Mutating a nanobody against a bacterial YbjN domain-containing protein

The target, a bacterial YbjN domain-containing protein or one domain of it: MAREELKSDSVSNHIYQTVIDFFKAEEWPFLEEEDESILYMNFKGENGEWSCLAKVKEEENQFIFYSLYPEAVPEEKRQGIAEFITRANYGTILGNFELDFDDGEIRYKTSIDVEGDSLSFALIQQMVYANVMMMDEYLPGIMAVIESEVEVKEAILQIEG

The starting nanobody, numbered sequentially rather than by an antibody scheme: EVQLVESGGGLVQPGRSLTLSCAASGFTVSDFLMGWYRQAPGKQRELVAAISDPVTYYADSVKGRFTISRDNAKNSIYLQMNSLRPEDTALYYCAAQDKDDSELDYWGQGTQVTVSS

Folding the sequences together gives this model.
């Protein structure tokens, strides 16, 4: 309790500013939501284009990066997507896909808690690029499950196999 | 010359709807990250919604009630605001951030939305 207040005392928003400095150095354009410490940006991979959110929870010493799948999953396809991302996540080292069953949002999340340490550009870089590479790699499989009658196992094999 | 011109603000009763428009000139909206910000008196400016085709972002306080959209033919973005509440009262700004130049951004003058009985 009191430990958290002491650690974040005189340096409030240092993680947020570090994340801003990183994306400026990488020349990634973004729109800023200061109140929630969120940066909204775009990424174009080889298999598609999607938006990303960089979120900082300064008091908790956490940095979270999200890649957002561009469209909501139709209700009737959500079970198939749930199986697809469960299979994709198994064995994944950095981050995971998530599905919100209530609105069909798919996202890929990487996150880090740097309590007792600092967030470096190198750490941000790994979290960000591992994230967008996973979304890019699996994007065709997600699209196949949503748009066709392909078996989920087959869609996974086409990506991983 | 770059311009962002907001319109559609006004005085409305709680529970009603408004549509805000932002017409851009001097650049193509599809080349930019586009967003709607708002600022209530005495508060910091907050990002309400953003669009970068094809994905949208919404602040938690407006999710499910507001919808951002883009019309490339009219070089414009819109904010459909449903189920308006007194706390949505603010000056609403259109903003643009160049996708290729992280230091190039533009802001409109703003349009006032007042939700009051």

Every structure and every effect on binding described here is computed, not measured.

1. The binder's I51, in CDR2, only grazes the target's Y40. What happens when I51W puts a much larger side chain there? Predicted affinity decreases, and the starting design remains the running best. The mutant cannot be placed on the target with confidence, so there are no reliable contacts to explain the loss.

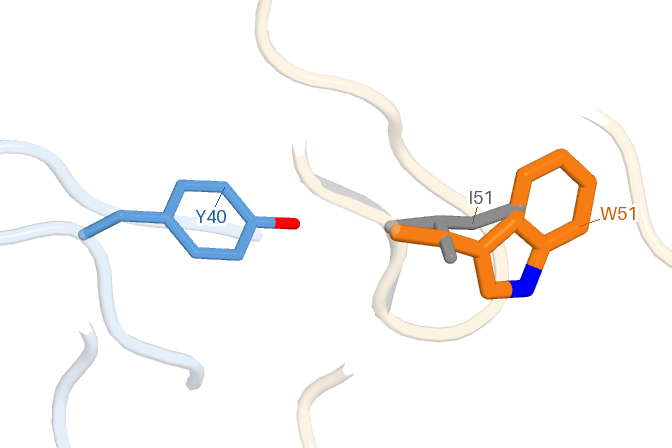
I51W beside the target's Y40, with the old side chain in gray, the new one in orange and the target in blue. Dashes in these pictures mark polar contacts in a single prediction; the description keeps to bonds found in a majority of the models.

2. Also in CDR2, V55 rests against the target's W50, S51 and P70. How does the smaller, polar side chain of V55S fare? It brings a large predicted gain, and this mutant becomes the running best, with S55 carried forward. The backbone of S55 hydrogen-bonds to the target's Y40, and the binder's K99 now meets the target's N42. A smaller residue may let the loop settle where its backbone can make that bond.

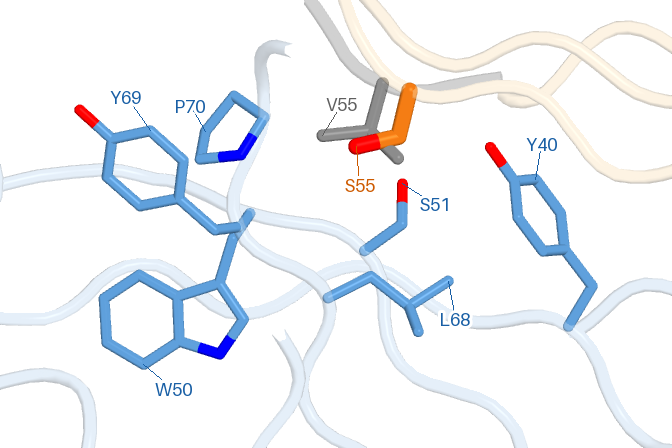
V55S among the target's Y40, W50, S51, L68, Y69 and P70.

3. In CDR3, K99 lies against the target's N42 and forms a salt bridge with its E49. What does removing the charge with K99L do? Predicted affinity decreases. L99 only brushes the target's P29 and N42. Despite new contacts at the binder's Y37 and S55, its L33 loses the target's M41, and its S52 loses both packing and a backbone hydrogen bond with the target's Y40. The missing salt bridge probably contributes, since leucine cannot pair with an acidic group.

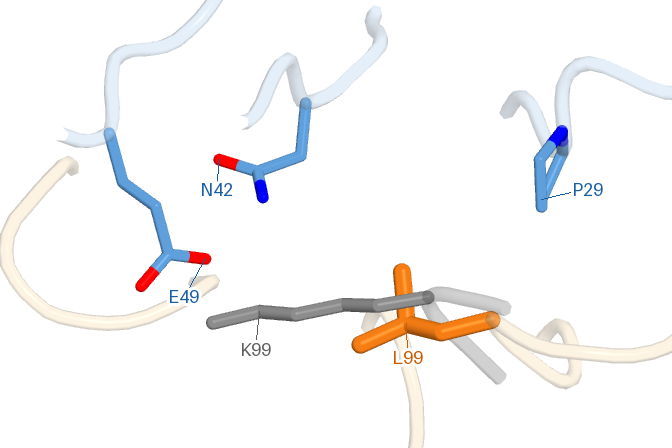
K99L with the target's P29, N42 and E49.

4. Another CDR3 residue, Q97, sits against the target's P29 and L31. Does the shorter, nonpolar side chain of Q97V make a difference? Predicted affinity is essentially unchanged, and the running best keeps Q97. V97 touches the same two residues, while the binder's L33 also reaches the target's P29. This suggests that the glutamine amide is dispensable on this nonpolar patch.

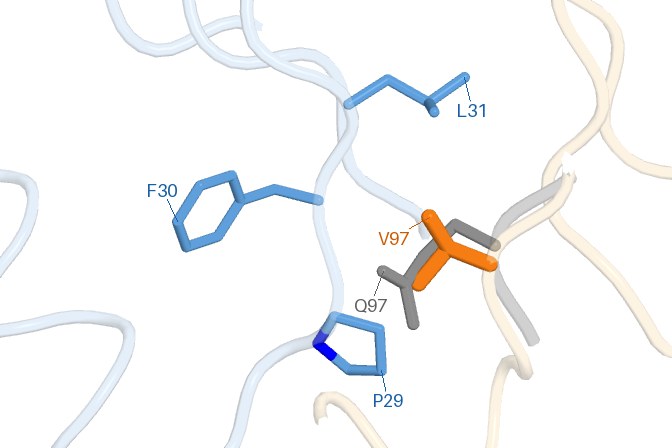
Q97V with the target's P29, F30 and L31.

5. The binder's S55 bonds through its backbone to the target's Y40. What follows when S55L makes it larger and hydrophobic? The result is a large predicted loss. L55 contacts the target's N42, E49, W50 and P70, but the backbone bonds from binder positions 52 and 55 to the target's Y40 both disappear. Leucine's bulk probably shifts the loop, at a cost that its new packing cannot repay.

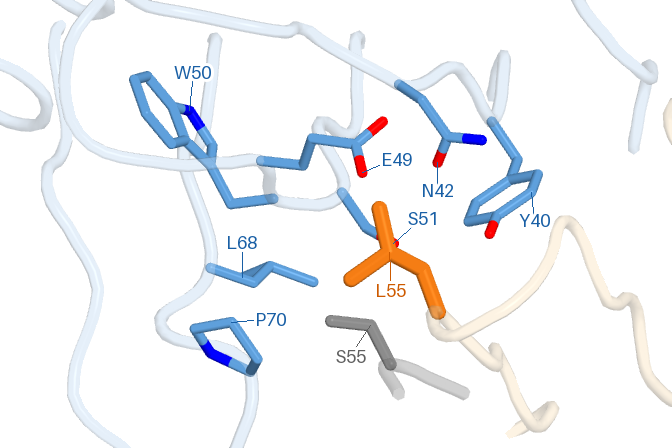
S55L among the target's Y40, N42, E49, W50 and P70.

6. The binder's D105, in CDR3, has no consistent contact with the target. Does lengthening it with D105E matter? Predicted affinity stays about level, and the mutation is not kept. The glutamate finds no steady partner either, as seems reasonable for a change that preserves the charge and adds just one carbon outside the contact surface.

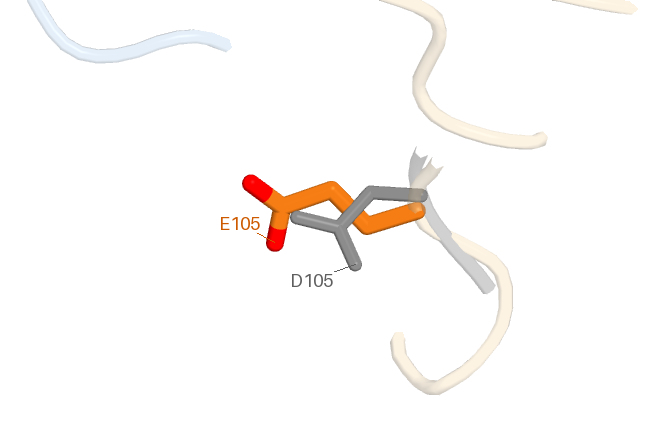
D105E on the binder, with no target residue near enough to draw.

7. In CDR2, P54 leans on the target's P70. What comes of introducing an aromatic ring with P54Y? Predicted affinity decreases. Y54 lies against the target's N42, E49, W50 and P70 and hydrogen-bonds to that E49, while the binder's S52 and S55 gain hydrogen bonds too. However, the binder's S52 and K99 lose contacts with the target's N42, and its L33 loses the target's M41. The ring may displace interactions worth more than those it adds.

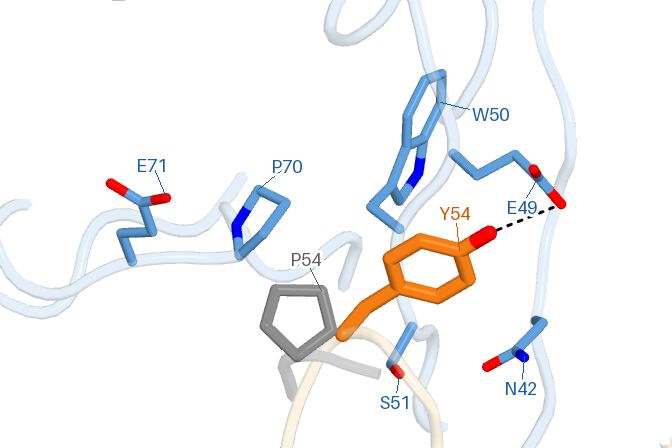
P54Y among the target's N42, E49, W50, S51 and P70.

8. The binder's I51 still makes only glancing contact with the target's Y40. How does I51W behave now that S55 is present? It gives a predicted loss against the running best. W51 also just skims that tyrosine, and the binder's S102 loses contact with the target's E27. Position 51 usually faces a nanobody's core, so tryptophan may strain the fold while adding nothing to the interface.

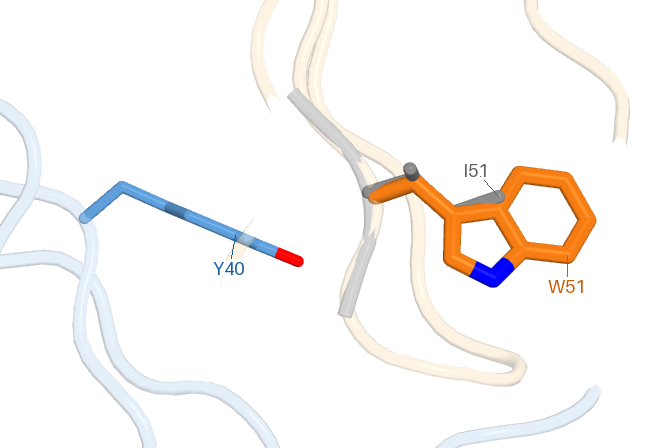
I51W next to the target's Y40.

9. In CDR1, L33 nestles among the target's F30, L31, Y40 and M41. What is the effect of a bigger hydrophobic side chain, in L33W? Predicted affinity decreases sharply. No dependable bound arrangement emerges for this mutant. One plausible reading is that leucine already fills the space on this nonpolar patch, leaving too little room for an indole ring.

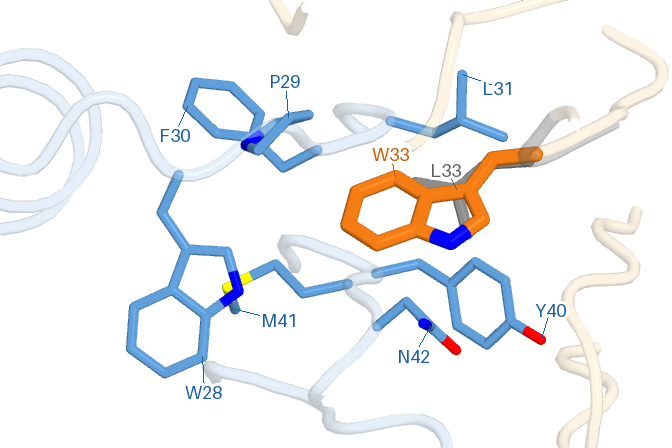
L33W laid onto the earlier design's pose, near the target's F30, L31, Y40 and M41.

10. The binder's D101, in CDR3, scarcely reaches the target's P29. How does the neutral replacement D101S compare with the running best? It produces a predicted loss. S101 remains at the edge of the same proline, and the binder's S55 gains contacts with the target's S51, but the binder's S102 no longer rests on the target's P29. Aspartate may help shape CDR3 so that its neighbor meets the target.

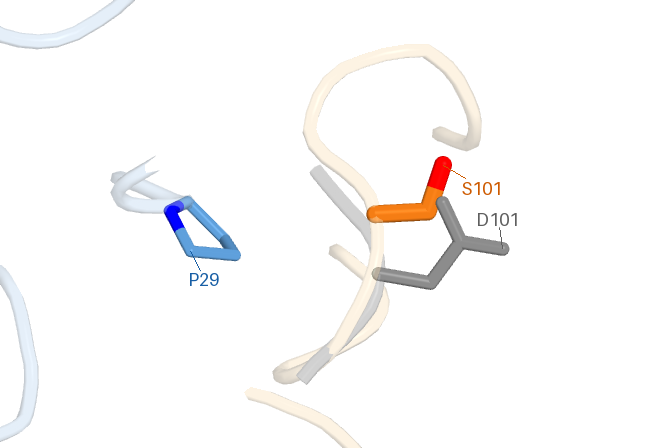
D101S beside the target's P29.

11. Back in CDR2, S55 has its backbone hydrogen bond to the target's Y40. What does S55Y, which carries a hydroxyl on a large ring, do? Predicted affinity decreases by a wide margin. Y55 presses against the target's Y40, S51 and L68, but the backbone bond is gone. As with leucine, size is the likely problem, and keeping a hydroxyl does not compensate.

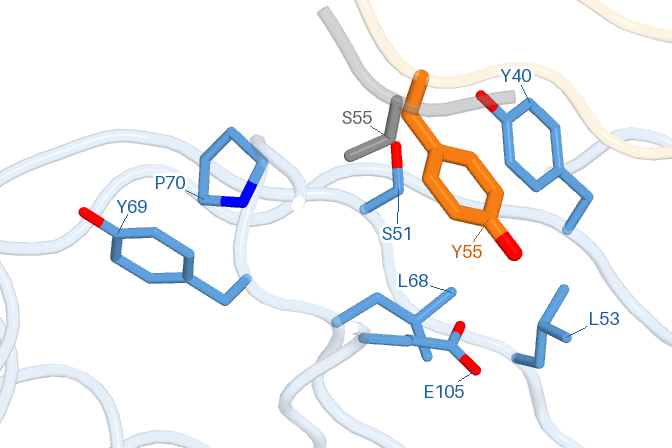
S55Y among the target's Y40, S51, L53, L68, Y69 and P70.

12. The binder's L33 contacts the target's F30, L31, Y40 and M41. What if L33Q makes it polar at roughly the same size? A large predicted loss follows. The mutant's position on the target is too uncertain for its contacts to be read. Burying an amide among nonpolar groups is probably costly, and together with L33W this suggests that both size and hydrophobicity matter here.

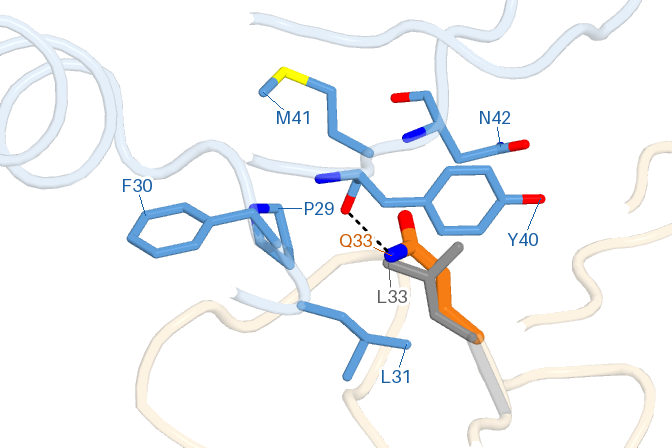
L33Q with the target's P29, F30, L31, Y40, M41 and N42.

13. The binder's D101 lies just within reach of the target's P29. How does a large nonpolar ring perform there, in D101F? Predicted affinity decreases. F101 makes no lasting contact with the target, while the binder's K99 loses the target's N42 and its S102 loses the target's E27. Both replacements of D101 cost S102 a contact, which supports an indirect role for aspartate in arranging the loop.

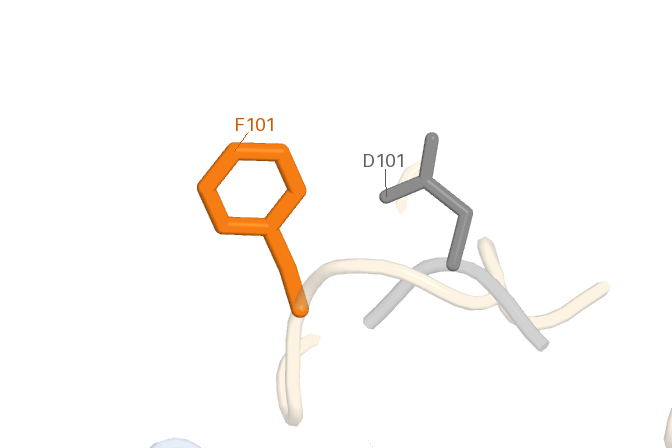
D101F, with the old binder laid onto the new pose and no target residue near enough to draw.

14. In CDR1, M34 has only marginal contact with the target's L31. What does the branched side chain of M34I change? Predicted affinity is about the same, so the running best keeps M34. I34 is just as peripheral. This position normally points into the nanobody's core, where one hydrophobic residue may stand in for another.

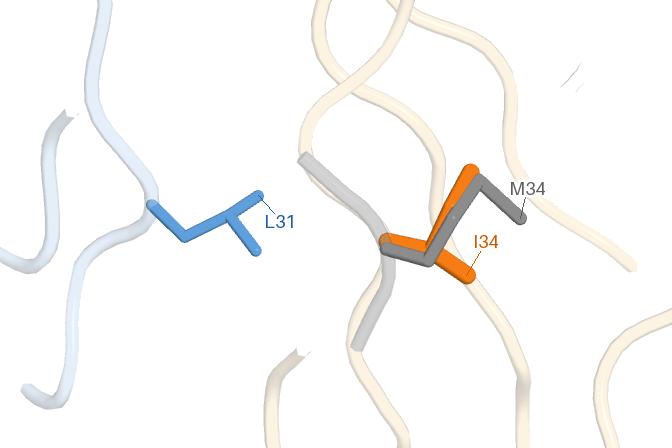
M34I near the target's L31.

15. The binder's S55 meets the target's Y40 through a backbone hydrogen bond. What happens with S55F, which supplies a ring without a hydroxyl? The predicted loss is large. F55 keeps the backbone bond and adds packing against the target's Y40, S51 and L68, so the contacts alone do not explain the result. Still, valine, leucine, tyrosine and phenylalanine all fall far behind serine, which points to a need for a small, polar residue.

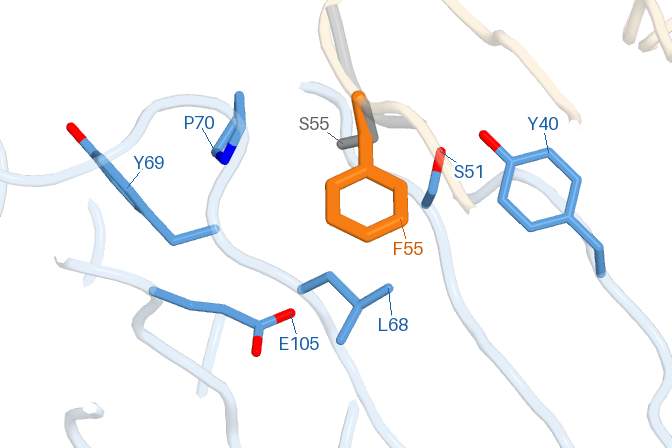
S55F among the target's Y40, S51, L68, Y69 and P70.

16. The ring of the binder's P54 rests on the target's P70. What results from removing it with P54G? Predicted affinity increases, and this mutant, carrying G54 and S55, becomes the running best. G54 only skims the target's W50, S51 and P70, but the binder's S52 gains hydrogen bonds to the target's Y40 and S51. Glycine's flexibility may let CDR2 align these bonds, apparently outweighing a new close approach of two negative charges, the binder's D53 and the target's E49.

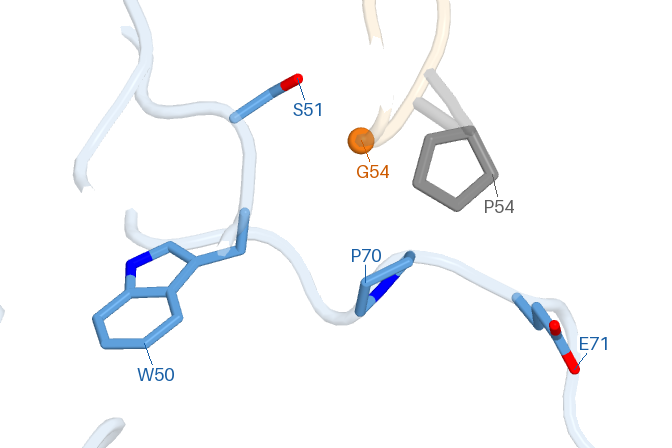
P54G with the target's W50, S51, P70 and E71.

17. The binder's Q97 still lies against the target's P29 and L31. How does an imidazole ring fare there, in Q97H? Predicted affinity decreases steeply. H97 keeps both contacts, and the binder's L33 gains the target's P29, just as with Q97V, so the contacts do not account for the difference. A rigid polar ring may fit less well than glutamine or valine, although valine was tried without G54.

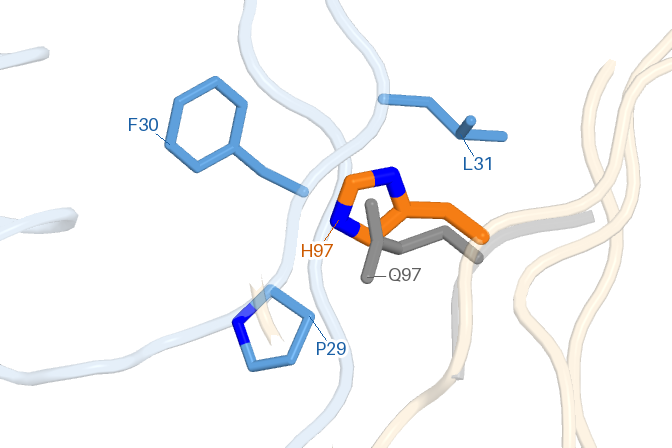
Q97H with the target's P29, F30 and L31.

18. In CDR2, Y57 spreads across the target's I38, Y40 and L53. What does trading its ring for a branched chain, in Y57I, do? It causes a large predicted loss, and the running best stands. The mutant has no trustworthy modelled position on the target. Isoleucine is hydrophobic but probably lacks the reach and flat face with which tyrosine covers these residues.

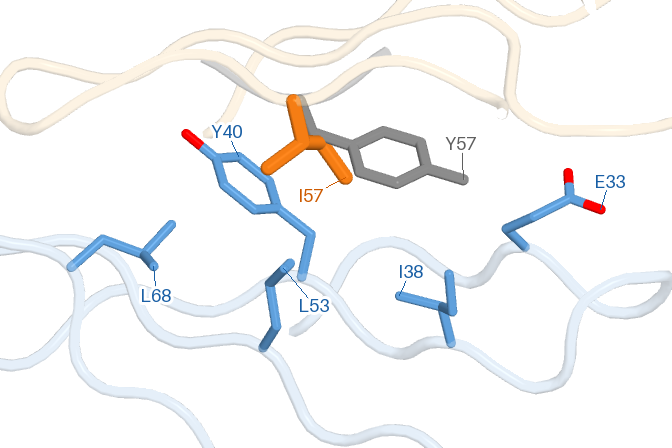
Y57I among the target's E33, I38, Y40, L53 and L68.

The best design overall carries V55S and P54G. It shows a large predicted gain over the start, and its interface is modelled with moderate confidence.

Its sequence: EVQLVESGGGLVQPGRSLTLSCAASGFTVSDFLMGWYRQAPGKQRELVAAISDGSTYYADSVKGRFTISRDNAKNSIYLQMNSLRPEDTALYYCAAQDKDDSELDYWGQGTQVTVSS

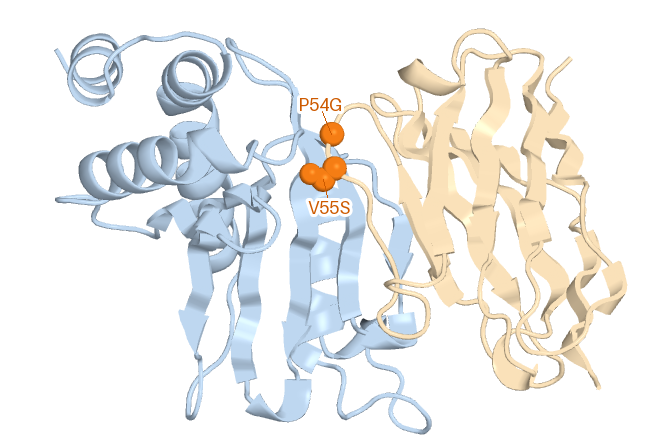
The whole final complex, with the target in pale blue, the binder in pale orange and the P54G and V55S sites as orange spheres.

The predictions favor a binder that surrounds the target's Y40 with hydrophobic packing and hydrogen bonds. The packing comes chiefly from a medium-sized nonpolar residue at binder position 33, against the target's F30, L31, Y40 and M41, and an aromatic one at position 57, across its I38, Y40 and L53. Tryptophan or glutamine in place of the binder's L33, or isoleucine in place of its Y57, brings a large predicted loss.

For the hydrogen bonds, the predictions favor small residues in CDR2. With glycine at binder position 54, the binder's S52 bonds to the target's Y40, N42 and S51, and its S55 bonds to the target's Y40 and S51 and the backbone of Y69. Bulky side chains at binder positions 54 and 55 are disfavored even when they touch more of the target, as is tryptophan at binder position 51.

In CDR3, the predictions favor a positive K99 opposite the target's E49, glutamine or valine over histidine at position 97, and keeping D101, even though it hardly meets the target.